# Fitting a nanobody to a helical face of a MarR-type protein

How does a binder grip a surface that offers mostly small side chains? This site, on an HTH marR-type domain-containing protein, is largely helical, with alanines and threonines lying beside charged aspartate and arginine side chains. A nanobody has to cover the methyl groups while accommodating the hydroxyls and charges.

Target sequence: MPNPPDELTREIVGLFAAINRRYSQESEAAATTHELTPLQAKALLATEDPVPMRRIADRLHAEPSNVTVIIDRLEAGGLVERSPDPGDRRVKRVAATTAGRTVAADLRARMPFAADPLAPLTAQQRENLRELLQLILDA

Starting nanobody: EVQLVESGGGQVETGGSLRLSCQASGSIDSSWIMAWFRQRPGKEREFVATIILSDGSTTYGSSVKGRFTISRDNAKSTVYLQMNSLKPEDTAVYYCYALKGGSESWGQGTQVTVSS

Here is the predicted structure of the unmutated complex.
Amino acid sequence: MPNPPDELTREIVGLFAAINRRYSQESEAAATTHELTPLQAKALLATEDPVPMRRIADRLHAEPSNVTVIIDRLEAGGLVERSPDPGDRRVKRVAATTAGRTVAADLRARMPFAADPLAPLTAQQRENLRELLQLILDA
Amino acid sequence: EVQLVESGGGQVETGGSLRLSCQASGSIDSSWIMAWFRQRPGKEREFVATIILSDGSTTYGSSVKGRFTISRDNAKSTVYLQMNSLKPEDTAVYYCYALKGGSESWGQGTQVTVSS
């Protein structure tokens, strides 16, 4: 029979949940300032330079059909536009409009952890944290 | 409907300073975003700075950060762009821009010319 997690493991998992909740709350607050969902906001940020739809899908870890819906809504709101790729006219690129760039500039200033949340940590502590998190994610 | 009128443009030597003003008429309130864009000769319009009227948060384009400051006076419905340490590359028509949801407005632009 598997052993139950010890007290420290339960405490650390609780901290992960709290950090994730903070990230989600900050993402939603930033996006809501501009009447966007968090995913719509992330998609807009991905279009600062003209990019193919697949690159947006990769960035969002989302299926292409979901990305198409997101881009359609951003385009309907005037925040992005589609244009032909200069090197291949059959490929459409998505780019932020003037309104989209204005909104994106503010989103970058408000996105989760825009202030330095790691300021309490030394450089060594930050490196150790990165290594530990990566070890957990690789398991 | 919002109308924007820029002023304060002109000619200045390299290293000099100018302050642009943008006075808004109509129903500008704290829910609006105000911004400055510029168009250099032969180039597309580019972002310069933005200010969120509700909380005063500002963001700058990388080419002007540290040299330009956007600010507001909500009582006067006016947004300013203080431009310091000007370079010939800053020569452009500067446009005030206002955005709320699907509504956007542009000013007619004011010319800034920085001589060598």

All structures and outcomes here come from computation, and none from experiment. Numbering is sequential along each chain and follows no antibody scheme.

At the start, binder Ile33, Phe37, Tyr97, Leu99 and Trp106 cover the target patch of Thr98, Ala99 and Thr102. Further along the helix, binder Phe47 and Thr59 meet target Ala105, binder Ile52 rests on target Asp106, and binder Asp55 forms a salt bridge with target Arg110. Every substitution below is in the binder and is made on the parent sequence, the best design so far.

## Tyr97→Arg

Can arginine stand in for this CDR3 tyrosine?

Prediction: Affinity decreases. The tyrosine lies against target Thr98 and Thr102 and hydrogen-bonds to the backbone of Ala99, whereas the arginine design has no reliable placement. A flexible, charged chain probably cannot reproduce the ring's fit.

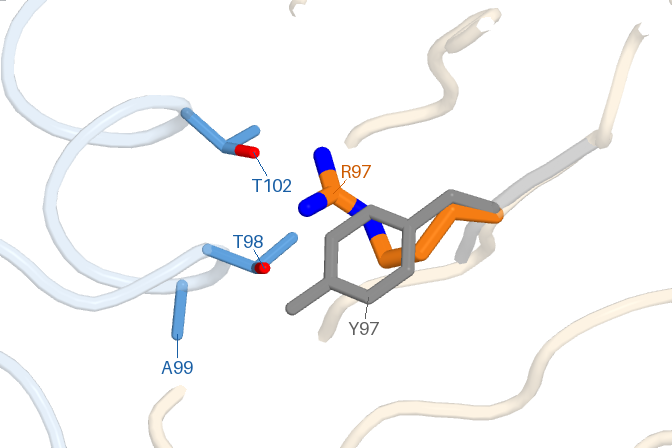
Tyr97→Arg is overlaid on the parent's pose, with the old side chain gray, the new one orange, and target Thr98, Ala99 and Thr102 blue. Dashes in these pictures mark polar contacts in a single prediction; the text follows the consensus of the predictions, so the two can differ.

## Ile33→Val

Does one carbon fewer matter in CDR1?

Prediction: It does, and computed affinity decreases. Isoleucine reaches target Thr102, but with valine the complex cannot be modelled confidently. The extra length may be needed to span the gap.

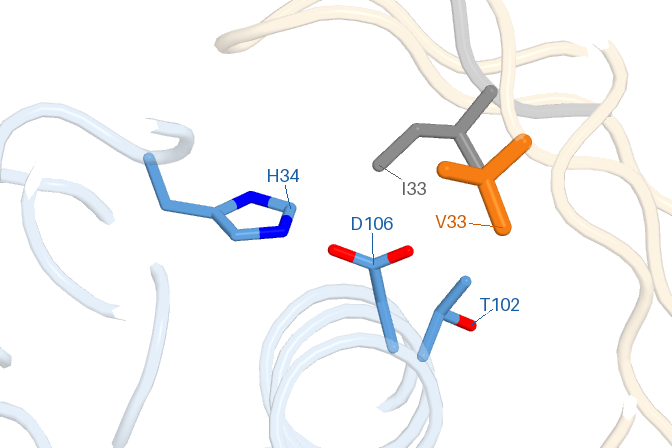
Ile33→Val is shown with target His34, Thr102 and Asp106.

## Ile52→Lys and Glu104→Arg

What happens when CDR2 and CDR3 each receive a positive side chain?

Prediction: The pair decreases modelled affinity. In the parent, Ile52 rests on target Asp106 and Glu104 grazes target Ala99. The new design gives no trustworthy arrangement, and neither substitution can be blamed separately.

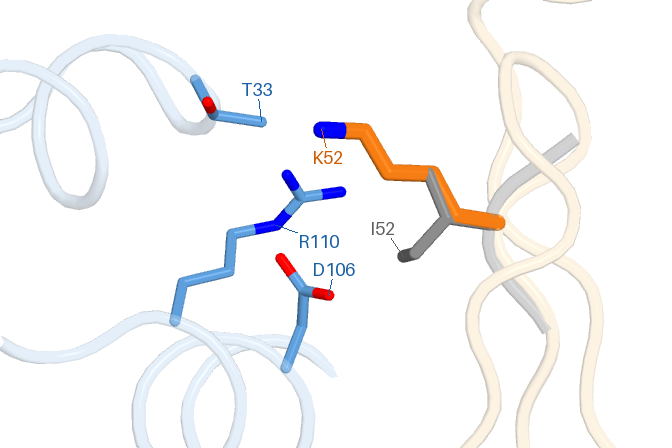
Ile52→Lys is overlaid on the parent's pose near target Thr33, Asp106 and Arg110.

## Thr50→Met

What does a longer, nonpolar side chain do at this CDR2 position?

Prediction: Affinity is essentially unchanged. Threonine only brushes target Thr102 and Ala105, while methionine packs against both and Asp106. However, binder Thr59 loses its hydrogen bond to the target's Ala105 backbone, which may cancel the gain. The parent keeps Thr50.

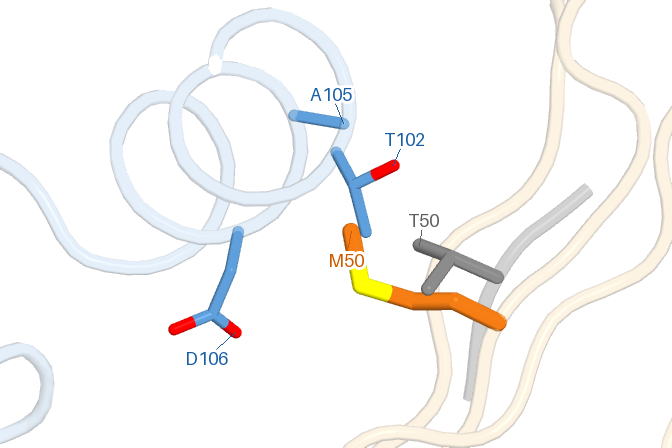
Thr50→Met appears beside target Thr102, Ala105 and Asp106.

## Tyr97→Val

Would a compact hydrophobic residue serve in place of the ring?

Prediction: With valine, expected affinity decreases, and no dependable pose emerges. Valine lacks the hydroxyl for bonding to the target's Ala99 backbone and is probably too short to cover Thr98 and Thr102.

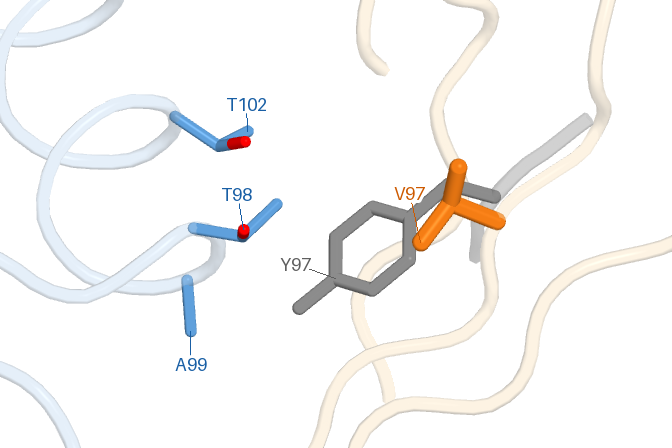
Tyr97→Val is shown with target Thr98, Ala99 and Thr102.

## Ala35→Tyr

How does the interface respond to an aromatic ring at this CDR1 position?

Prediction: Affinity decreases in the model. Alanine just reaches target Thr102, and the tyrosine design cannot be placed with confidence. A light contact need not mean spare room, and the ring may crowd the helix.

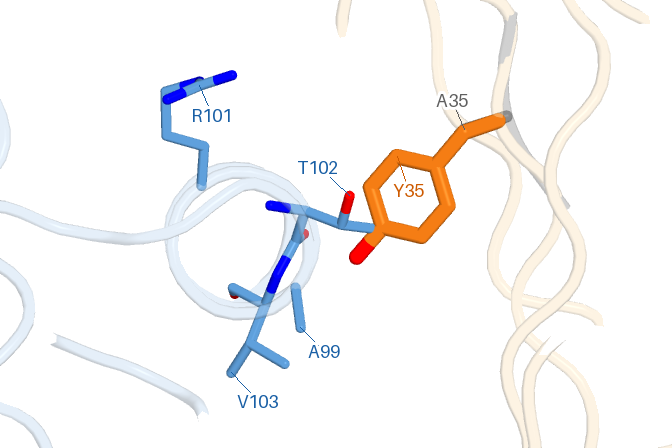
Ala35→Tyr is overlaid on the parent's pose beside target Ala99, Arg101, Thr102 and Val103.

## Ser57→Val

What follows from exchanging a small polar CDR2 residue for a branched nonpolar one?

Prediction: Affinity increases. Serine skims target Arg110, whereas valine settles against it, plausibly because arginine offers a hydrocarbon stem as well as a charge. Val57 enters the parent sequence.

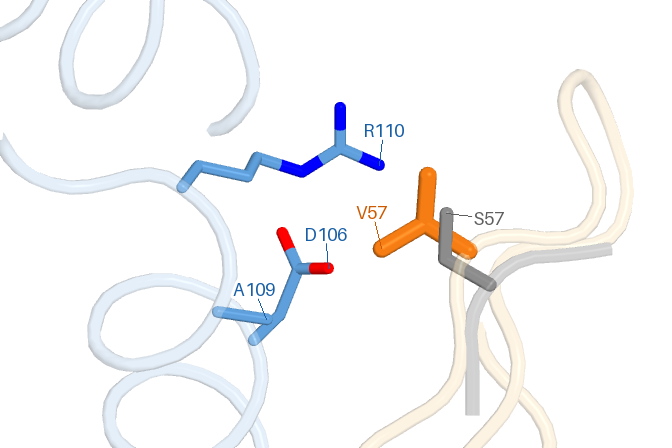
Ser57→Val appears with target Asp106, Ala109 and Arg110.

## Ala35→Phe and Leu99→Met

How do a ring in CDR1 and a more flexible chain in CDR3 fare together?

Prediction: Computed affinity decreases sharply. The parent's Leu99 covers target Ala99 and Thr102, with binder Ala35 close to that threonine, but this design finds no convincing pose. Crowding at position 35 would fit the earlier tyrosine result, although the methionine may also contribute.

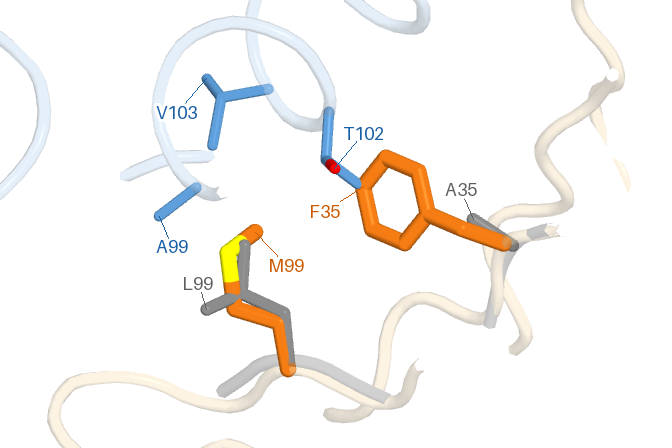
Leu99→Met and Ala35→Phe are overlaid on the parent's pose near target Ala99, Thr102 and Val103.

## Val57→Ala

Is a single methyl group enough at position 57?

Prediction: Affinity holds about level. Alanine only grazes target Asp106 and Arg110, giving up valine's packing, and binder Ile33 loses its packing on target Thr102. These losses do not explain the tie, which cautions against crediting valine's earlier gain to packing alone. Val57 stays.

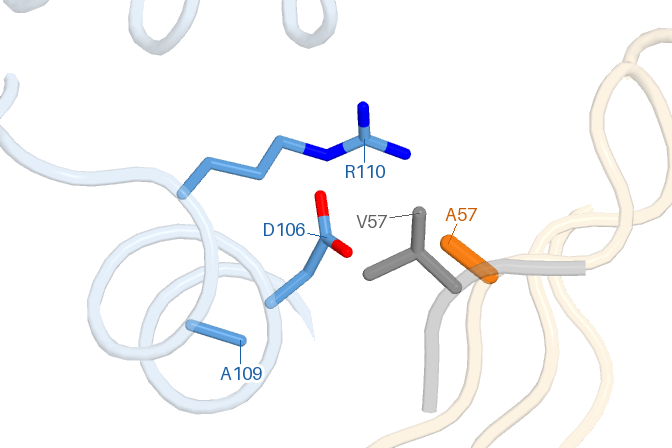
Val57→Ala is shown beside target Asp106, Ala109 and Arg110.

## Asp55→Thr and Leu99→His

What if CDR2 gives up a charge while CDR3 takes on a polar ring?

Prediction: There is a large decrease in modelled affinity, and the placement becomes uncertain. Threonine cannot keep aspartate's salt bridge to target Arg110, and histidine replaces leucine's nonpolar contact with target Ala99 and Thr102. Either or both could be responsible.

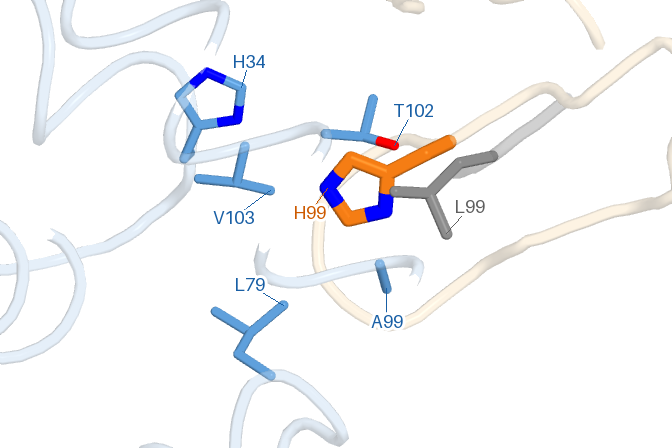
Leu99→His appears among target His34, Leu79, Ala99, Thr102 and Val103.

## Ile52→Arg and Val57→Ala

How does arginine fare opposite target Asp106, with a smaller neighbour at binder position 57?

Prediction: Expected affinity stays about the same. Arg52 replaces isoleucine's packing on Asp106 with a salt bridge, but also lies against target Arg110, so repulsion may offset attraction. Ala57 gives up valine's hold on Arg110 and brushes target Ala109, while binder Ile33 gains contact with Asp106. Neither substitution is kept.

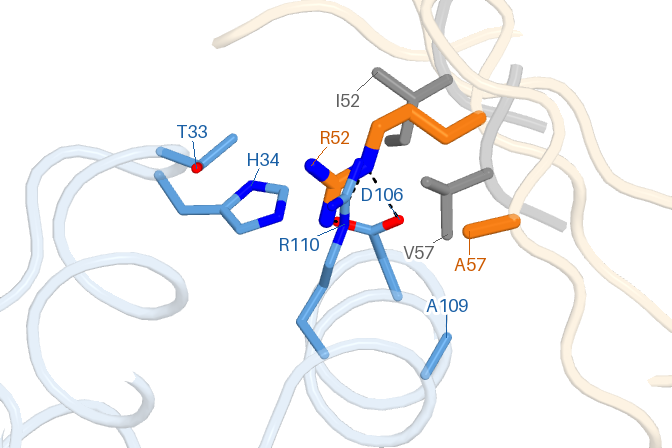
Ile52→Arg and Val57→Ala are shown with target Thr33, His34, Asp106, Ala109 and Arg110.

## Leu99→Ile

Can this site tell leucine from its isomer?

Prediction: It can, as affinity decreases steeply in the model. Leucine's fit over target Ala99 and Thr102 gives way to an unresolved pose. Since size and hydrophobicity hardly change, shape is the likely cause: isoleucine branches closer to the backbone.

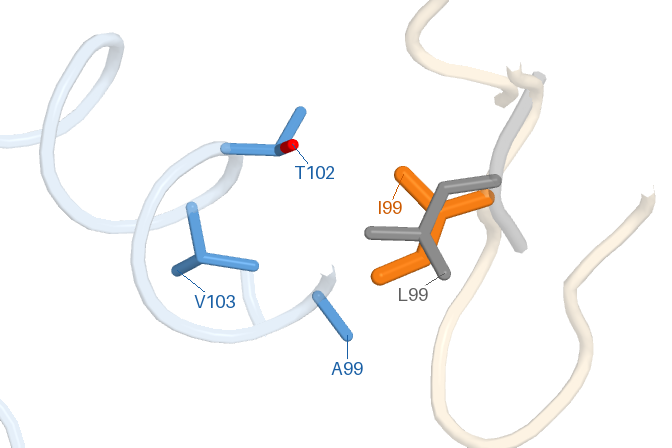
Leu99→Ile appears beside target Ala99, Thr102 and Val103.

## Ser54→Gly and Gly102→Leu

What comes of changing two loop residues that have no persistent contact with the target?

Prediction: Together they increase computed affinity. Binder Leu102 now packs against target Gly77, while Gly54 still makes no lasting contact. The backbone exposed at a glycine may suit leucine well, though no design separates the two substitutions. Both join the parent sequence.

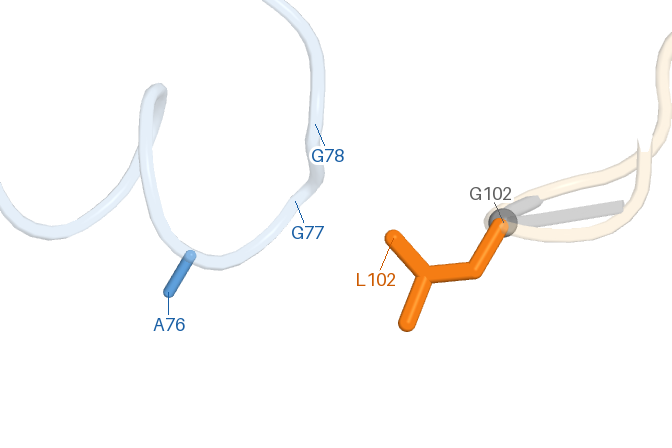
Gly102→Leu is shown with target Ala76, Gly77 and Gly78.

## Ile52→Ser

What does a small hydroxyl-bearing residue do opposite the target's charged pair?

Prediction: Modelled affinity increases. Isoleucine presses on target Asp106, whereas serine only lightly touches it and Arg110, and binder Ile33 gains packing on Asp106. A small neutral residue may leave these charges better hydrated without adding the positive charge of lysine or arginine. Ser52 is carried forward.

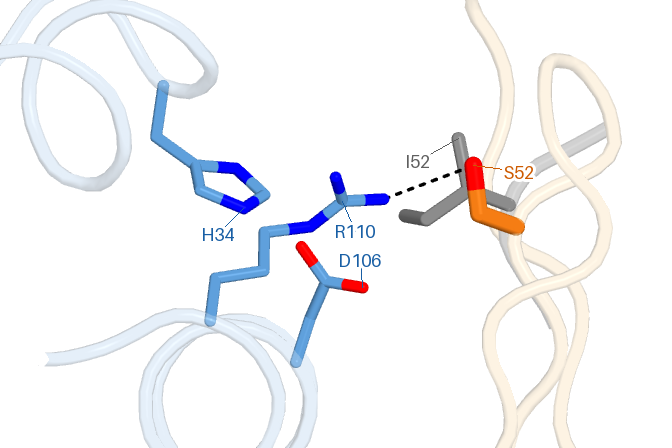
Ile52→Ser appears near target His34, Asp106 and Arg110.

## Met34→Ile

Does a branched side chain at this CDR1 position make a difference?

Prediction: Affinity scarcely moves. Neither methionine nor isoleucine keeps contact with the target, so the exchange probably leaves the binding surface intact. The parent retains Met34.

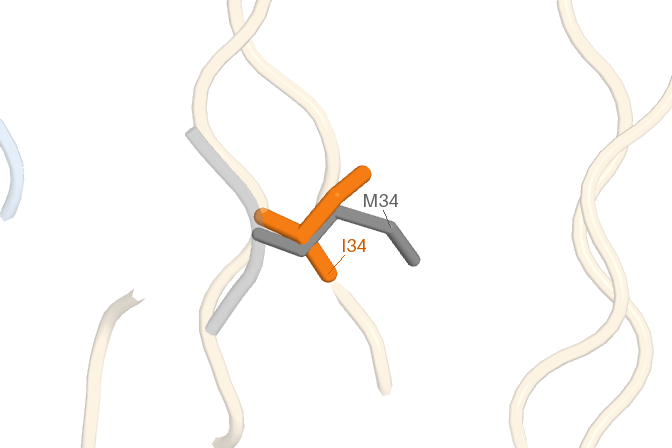
Met34→Ile is shown with no target residue near enough to draw.

## Val57→Trp

How does the largest side chain behave beside target Arg110?

Prediction: Expected affinity decreases greatly. Tryptophan keeps valine's contact with Arg110 and adds target Ala109, so the contacts alone do not account for the result. Its bulk may strain a position that accommodates alanine and valine.

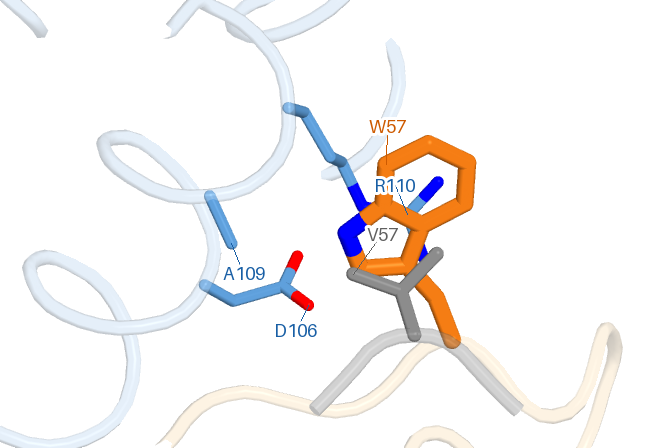
Val57→Trp appears with target Asp106, Ala109 and Arg110.

## Tyr97→His

Can a smaller polar ring do tyrosine's job?

Prediction: Histidine decreases computed affinity. It hydrogen-bonds to target Thr102, and binder Phe37 gains contact with target Arg101. That apparently does not repay the loss of tyrosine's packing on target Thr98 and Thr102 and its bond to the Ala99 backbone.

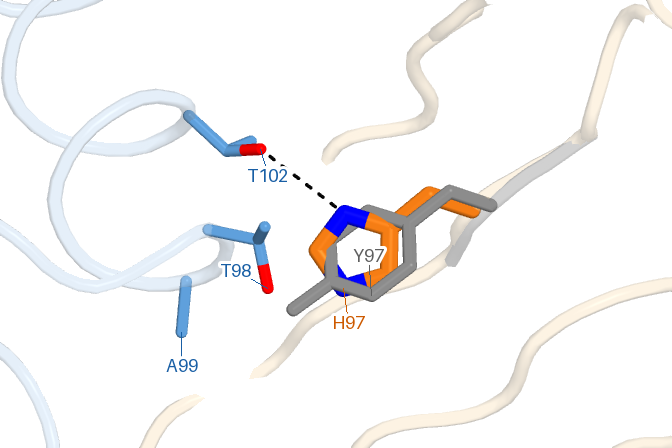
Tyr97→His is shown beside target Thr98, Ala99 and Thr102.

## Tyr97→Thr

Is a hydroxyl sufficient without the ring?

Prediction: Affinity decreases. Threonine keeps none of tyrosine's contacts, presumably because it falls short of the helix. Binder Glu104 gains a hydrogen bond to target Thr98, but binder Thr59 loses its bond to the target's Ala105 backbone.

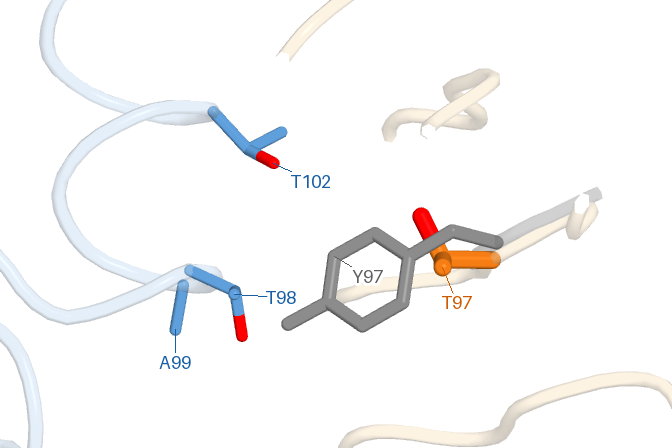
Tyr97→Thr appears with target Thr98, Ala99 and Thr102.

## What this target asks of a binder

The best design carries Ile52→Ser, Ser54→Gly, Ser57→Val and Gly102→Leu. Its predicted affinity is far higher than that of the starting nanobody, and its interface is modelled with moderate confidence.

Final sequence: EVQLVESGGGQVETGGSLRLSCQASGSIDSSWIMAWFRQRPGKEREFVATISLGDGVTTYGSSVKGRFTISRDNAKSTVYLQMNSLKPEDTAVYYCYALKGLSESWGQGTQVTVSS

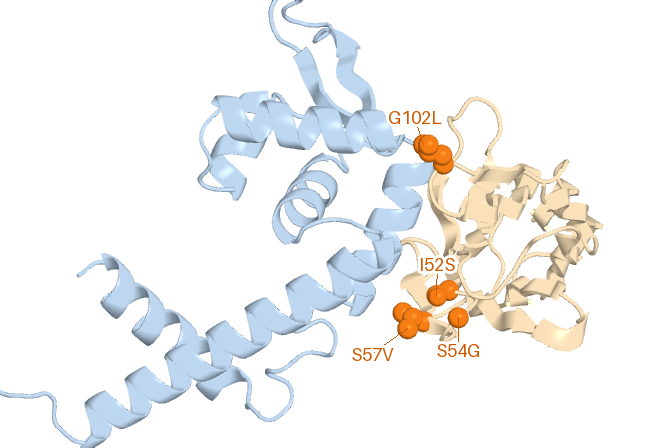
The final complex shows the target in pale blue and the binder in pale orange, with side chains that differ from the start as orange spheres.

The predictions favor a closely fitted cluster around target Thr102. On the binder, that means Tyr97 for its ring and its hydrogen bond to the target backbone, Leu99 for its particular branching, and Ile33 for its reach. Binder Phe37 and Trp106 cover target Thr98, binder Phe47 and Thr59 hold target Ala105, and binder Asp55 pairs with target Arg110, although none of these is tested alone.

Around that core, the models prefer a small polar residue at binder position 52 and a small nonpolar one at 57. They also favor binder Leu102 reaching target Gly77, assessed only together with binder Gly54.

The predictions argue against replacing binder Tyr97 or Leu99, shortening Ile33, or placing large rings at positions 35 and 57. Positive charge at position 52 brings no computed benefit in the combinations tried. On this surface, the shape of a side chain appears to matter more than how much of the target it touches.